The target is an antibiotic biosynthesis monooxygenase from Pseudomonadota.

Target sequence: MQSQTLLMNVKDDFEADFVGGLPALMRETSSSPGARSVRAFRNAESANAILFVEEWESEAAFKTYIAWRTERGDMARLAQMLSKPAEITTWSTATQAVSGNARSP

Starting antibody Fv, with heavy chain (HC) and light chain (LC) each numbered sequentially: VH: EVQLQESGPGLVKPSETLSLTCTVSGFPVEYWAVSWVRQPPGKGLEWLGVMFYLDITEYNSVFKSRLTISKDNSKNQVSLKLSSVTAADTAVYYCARTGYNSRTPAYWGQGTLVTVSS VL: DIVLTQSPDSLAVSLGERATINCRASESVIYFGEDLLHWFQQKPGQPPKLLIYRASNRASGIPDRFSGSGSRTDFTLTISSLQAEDVAVYYCHQTAKPPRTFGGGTKVEIK

Predicted starting complex, target first:
Amino acid sequence: MQSQTLLMNVKDDFEADFVGGLPALMRETSSSPGARSVRAFRNAESANAILFVEEWESEAAFKTYIAWRTERGDMARLAQMLSKPAEITTWSTATQAVSGNARSP
Amino acid sequence: EVQLQESGPGLVKPSETLSLTCTVSGFPVEYWAVSWVRQPPGKGLEWLGVMFYLDITEYNSVFKSRLTISKDNSKNQVSLKLSSVTAADTAVYYCARTGYNSRTPAYWGQGTLVTVSS
Amino acid sequence: DIVLTQSPDSLAVSLGERATINCRASESVIYFGEDLLHWFQQKPGQPPKLLIYRASNRASGIPDRFSGSGSRTDFTLTISSLQAEDVAVYYCHQTAKPPRTFGGGTKVEIK
């Protein structure tokens, strides 16, 4: 099990197109072999900053997905929409999942 | 205009390392898949491997123990190293980039002949 | 490894006649719901040239006499009216699963 965060800072001119395309983009990602979950969030203070949180069965599954996107030209197309390179970080599980039964303070 | 050009020594001695460079222009190498393919004289095409975004690579398992593909995004270059070469590694070596939504090499260099000879 | 078997190994066709080349994959080349089987043309002294990608899509600048069909494991390249400039070796190629293999090639000649 591996998790990735992908932070994408979208150019103003492309924000509407990028956000409008998220459902199709995320369906493709979630349909990829070994994808466990895909979530996207807008930054609360900068709506052009989009964070993807993904869980993959393995590093190999994530690499296969990125290779697929690369060969389709998606990475090149994406790079044109971003104000700076995507920030991609790999994470491992720090602890087992815990149930949230309490309200946040 | 998309262009790829292979370069490197045309002659390599047996047991040494074959080193080739693919210099590309018209696109940033960082975001595109670039493949290496070879063709022994008079024979068919043989896929060696491919370099993707985030330096992700795939190698032909036949060559994986001897083969390294790397890239330098600032120089717009993808490099191939094949160690412990023999006469069987004599071939024309090509690099190639994918096209939009084709998921296969669409743009090819002219190729460079490497001869392995003692 | 996915083995691609082309037939015939060579083919002689009269000008203006149909040429048909087959490629059989040892296992399915479907990935993300698409057939990742492609066709290349190669003339002596030249790099391979992409003709058909993903089974049936003509690459930019390729004449409409070239067409591809098939799915999963069985694929066909058709040249509907052979021209003199179509004399070449034709290769199928799969990119569904590493290693990304080529077929053995089919040499097409004028009869």

All structures and outcomes here come from computation, so they are plausible predictions that no experiment has checked.

## Round 1: HC N101I

HC N101, in CDR-H3, makes a backbone-to-backbone hydrogen bond with target R72. Replacing it with isoleucine is predicted to be harmful. The bond disappears and I101 only grazes R72, perhaps because a bulky, nonpolar side chain shifts the loop.

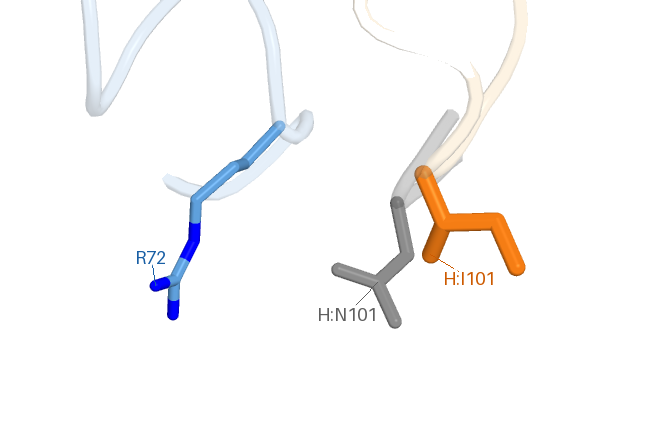
HC N101I beside target R72, with the old side chain gray, the new one orange and target residues blue. Here and below, any dashes link polar atoms that lie close in one sampled model; the text follows the consensus of the predictions, so the two can differ.

## Round 2: HC Y31K

In CDR-H1, HC Y31 lies against target M75, A76 and A79. Lysine here is predicted to destabilize the complex. It reaches the same residues, but a flexible, charged chain probably covers this nonpolar patch less well than a ring. Other contacts shift too, with HC L54 leaving target I66.

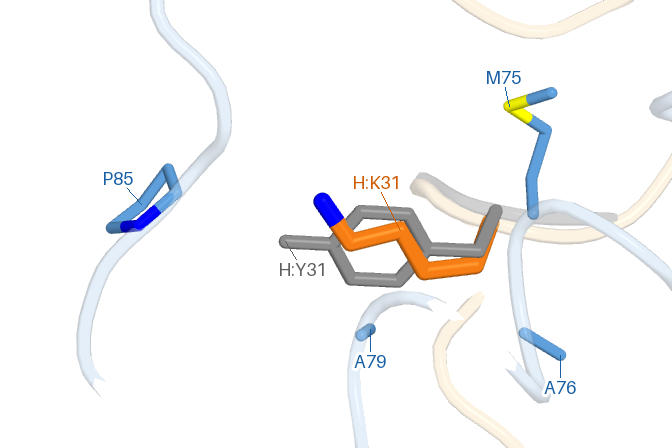
HC Y31K with target M75, A76, A79 and P85.

## Round 3: LC F32R

LC F32, in CDR-L1, rests on target S32, P33 and W68. The change to arginine is predicted to be helpful, and this becomes the best design so far. LC R32 gives up P33 but keeps the other contacts and hydrogen-bonds to target S32. That bond, which phenylalanine's ring cannot make, probably explains the gain.

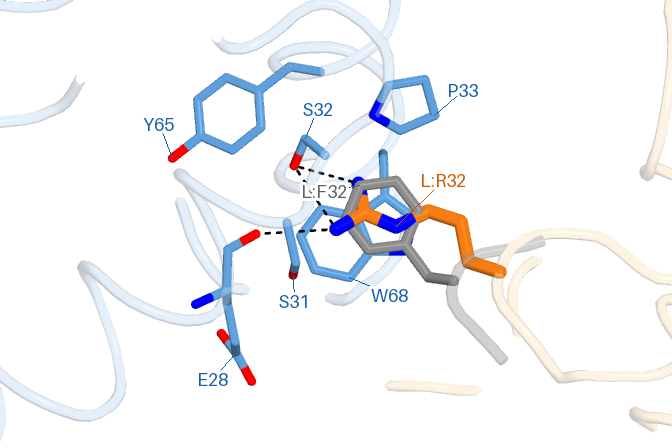
LC F32R with target E28, S31, S32, P33 and W68.

## Round 4: HC F52H

The ring of HC F52, in CDR-H2, sits on target A67, T70 and E71. Histidine is predicted to be harmless but no improvement, so phenylalanine stays. H52 keeps those contacts and hydrogen-bonds to E71, a gain that may be offset by burying a more polar ring.

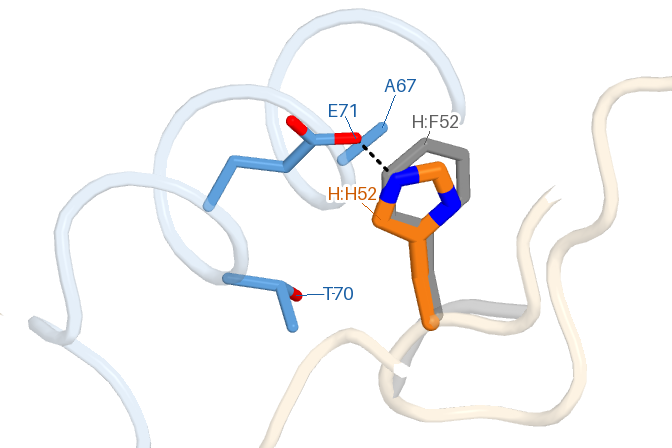
HC F52H with target A67, T70 and E71.

## Round 5: HC R103K

In the best design so far, HC R103 of CDR-H3 only brushes target W68, E71 and R72. Swapping in lysine is predicted to be harmful. K103 keeps the charge and actually sits closer against E71 and R72, so the contacts do not explain the loss.

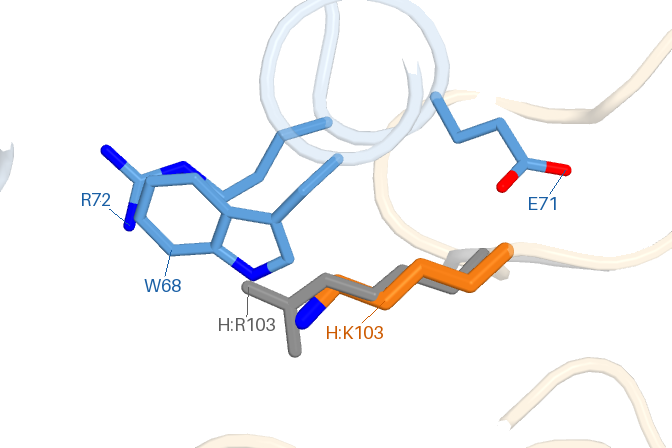
HC R103K with target W68, E71 and R72.

## Round 6: HC Y100F

HC Y100, also in CDR-H3, leans on target G73 and R77. Removing its hydroxyl is predicted to be neutral, and tyrosine is retained. Phenylalanine touches the same residues, suggesting that the ring provides the contact.

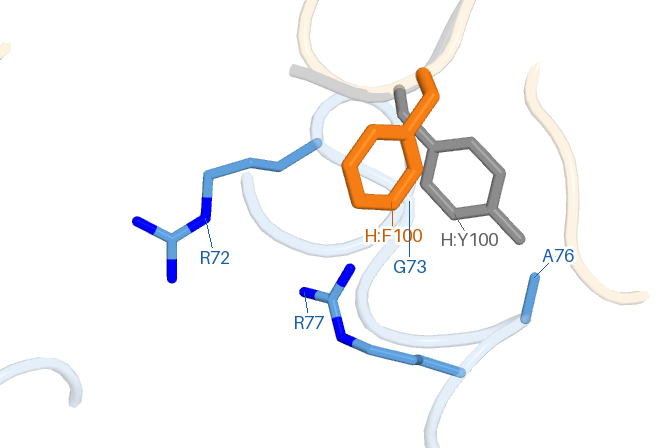
HC Y100F with target R72, G73, A76 and R77.

## Round 7: HC F52Y

This mutation adds a hydroxyl to HC F52, the ring over target A67, T70 and E71. It is predicted to destabilize the complex. Y52 keeps the packing and hydrogen-bonds to E71, but the bonds from HC N101 to target R72 and from LC R32 to target S32 are lost. Making room for the hydroxyl may displace the binder.

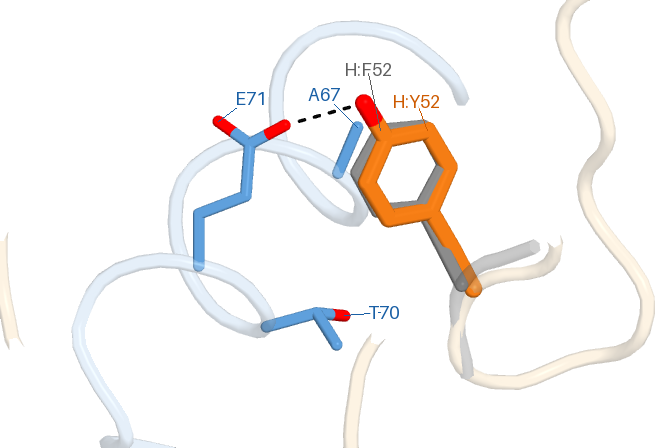
HC F52Y with target A67, T70 and E71.

## Round 8: HC F52I

Next, a branched aliphatic chain replaces HC F52 against target A67, T70 and E71. The predicted effect is harmful. I52 picks up target I66 but loses E71, and probably fills this space less well than a flat ring.

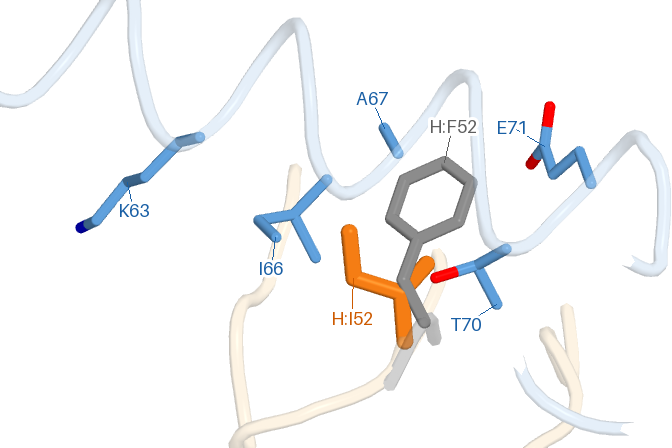
HC F52I with target I66, A67, T70 and E71.

## Round 9: HC I56P

HC I56, in CDR-H2, nestles against target K63 and I66. Proline is predicted to destabilize the complex severely. No reliable binding arrangement emerges, so there are no new contacts to read. Proline constrains the backbone and removes its amide hydrogen, which could distort a loop that supplies much of the nonpolar interface.

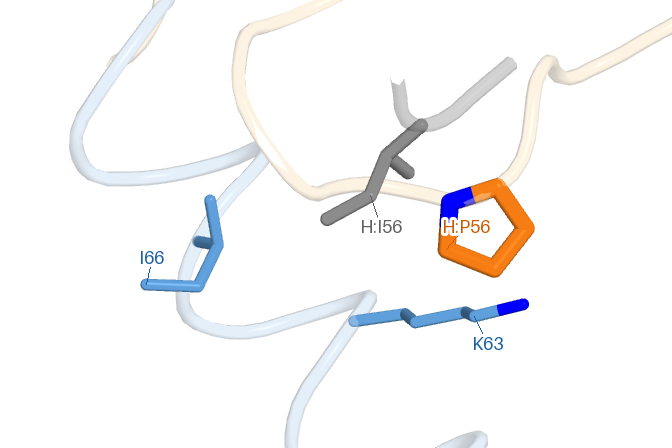
HC I56P, overlaid on the earlier design's pose, with target K63 and I66.

## Round 10: LC R32H

LC R32 hydrogen-bonds to target S32 and lies against it and W68. Histidine is predicted to make no real difference, so arginine remains. H32 reproduces both the bond and the packing, which suggests that hydrogen bonding matters more here than a full positive charge.

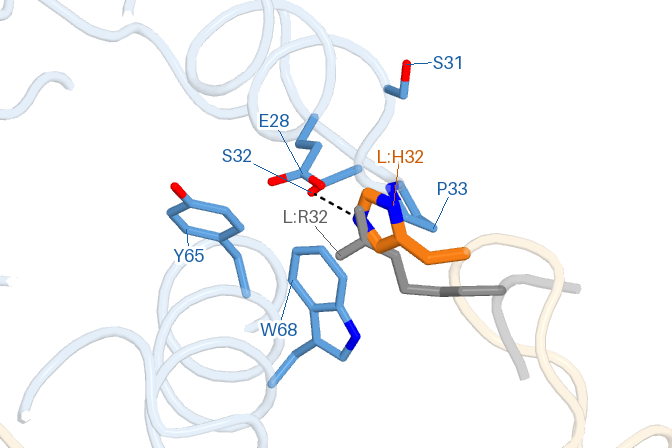
LC R32H with target S31, S32, P33 and W68.

## Round 11: HC N101D

HC N101, whose backbone bonds to that of target R72, now becomes aspartate. This is predicted to stabilize the complex, and it joins LC F32R in the best design so far. The backbone bond survives, HC T98 gains contact with target E71, and LC R32 bonds to target S31. Aspartate keeps asparagine's shape, and its negative charge may suit the nearby target R72 and R77, although no salt bridge appears in this model.

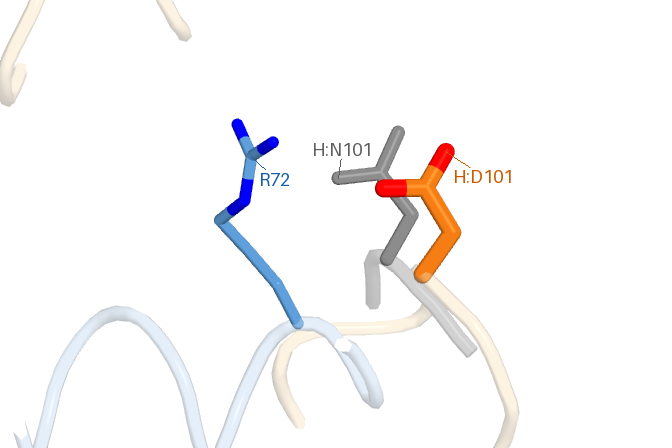
HC N101D beside target R72.

## Round 12: HC F52H

With HC D101 in place, histidine again replaces HC F52 over target A67, T70 and E71. This time it is predicted to be harmful. H52 bonds to E71 as before, but HC T98 loses E71, HC R103 loses target R72, and LC R32 loses its bond to target S31. Histidine may be undoing some of the fit gained with D101.

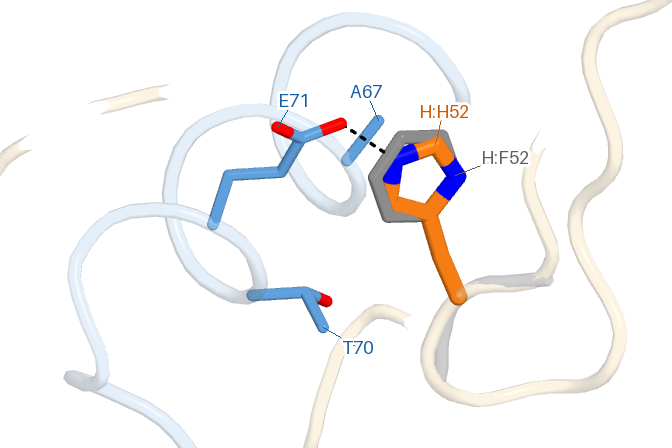
HC F52H with target A67, T70 and E71.

## Round 13: LC R100N

LC R100, in CDR-L3, forms a salt bridge with target E71. Mutation to asparagine is predicted to be very harmful, leaving the model unable to place the binder with confidence. A short, neutral side chain cannot make that bridge, and E71 is probably left among the binder's loops without its charge partner.

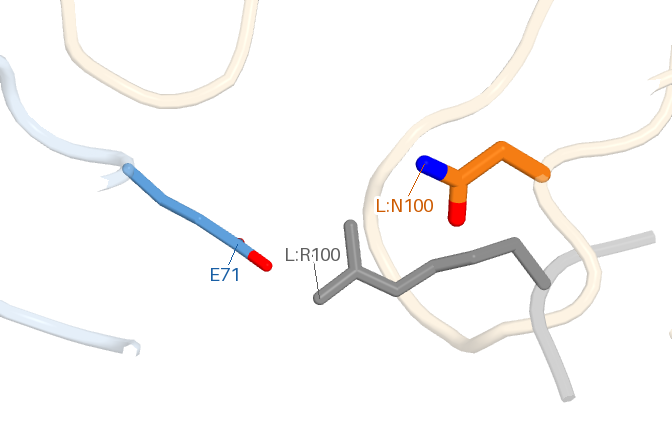
LC R100N beside target E71.

## Round 14: LC T95S

LC T95, also in CDR-L3, makes only glancing contact with target E71. Serine is predicted to be harmless, with no gain, and is not carried forward. It has no consistent contact with the target, so threonine's methyl seems to contribute little. HC D101 forms a salt bridge with target R77 in this model.

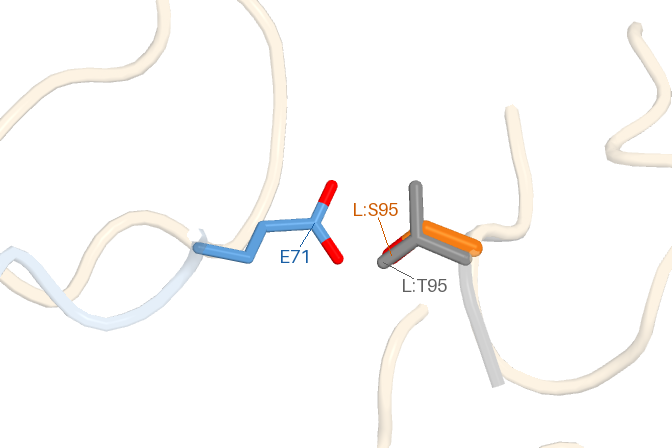
LC T95S near target E71.

## Round 15: HC Y53W

HC Y53, in CDR-H2, fits against target I66, T70, M75 and I88, and its backbone hydrogen-bonds to T70. Enlarging it to tryptophan is predicted to destabilize the complex. All those contacts persist, so the cause is unclear, though the larger ring may fit less comfortably.

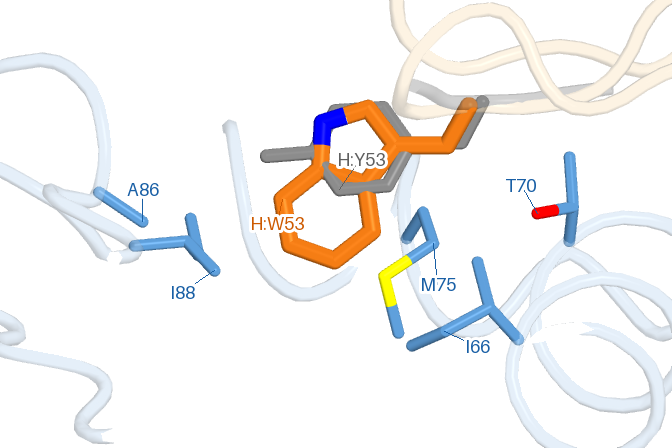
HC Y53W with target I66, T70, M75, A86 and I88.

## Round 16: HC D101Y

Tyrosine replaces HC D101, which holds the backbone bond to target R72. The mutation is predicted to be strongly destabilizing, and no dependable model of the complex results. As with isoleucine, a bulky side chain may disturb the loop, and here the negative charge is lost as well.

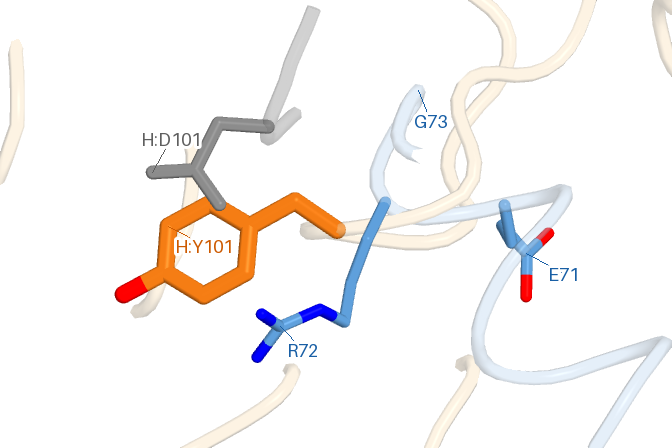
HC D101Y, overlaid on the earlier design's pose, with target E71, R72 and G73.

## What the target wants

The best design overall comes from round 11 and carries LC F32R and HC N101D. It is predicted to form a more stable complex than the starting design, with a confidently modelled interface.

Final sequence: VH: EVQLQESGPGLVKPSETLSLTCTVSGFPVEYWAVSWVRQPPGKGLEWLGVMFYLDITEYNSVFKSRLTISKDNSKNQVSLKLSSVTAADTAVYYCARTGYDSRTPAYWGQGTLVTVSS VL: DIVLTQSPDSLAVSLGERATINCRASESVIYRGEDLLHWFQQKPGQPPKLLIYRASNRASGIPDRFSGSGSRTDFTLTISSLQAEDVAVYYCHQTAKPPRTFGGGTKVEIK

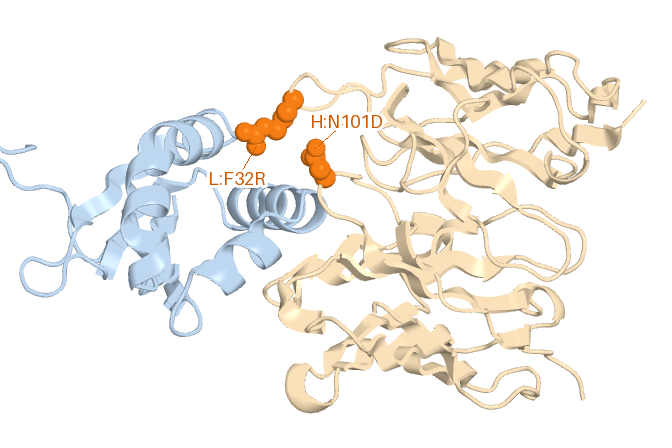
The final complex, with the target pale blue, the binder pale orange and the side chains that differ from the start as orange spheres.

The predictions favor nonpolar cover for the target's helical surface. HC F52, Y53, L54 and I56 spread over target F62, K63, I66, A67, T70, M75 and I88, while HC Y31 covers M75, A76 and A79. Phenylalanine is the most dependable choice tried at HC 52, where an added hydrogen bond to target E71 never brings a net gain. Tyrosine is preferred to tryptophan at HC 53 and to lysine at HC 31, and either tyrosine or phenylalanine serves at HC 100.

Among the polar contacts, the predictions favor arginine at LC 100 to pair with target E71. HC 101 does best with a small, acidic side chain and its backbone bonded to target R72. LC 32 suits a residue such as arginine or histidine that can lie on target W68 while hydrogen-bonding to target S32. Arginine also fares better than lysine at HC 103, for unclear reasons.

Above all, the predictions argue against proline at HC 56, bulky side chains at HC 101, and giving up the salt bridge from LC R100 to target E71.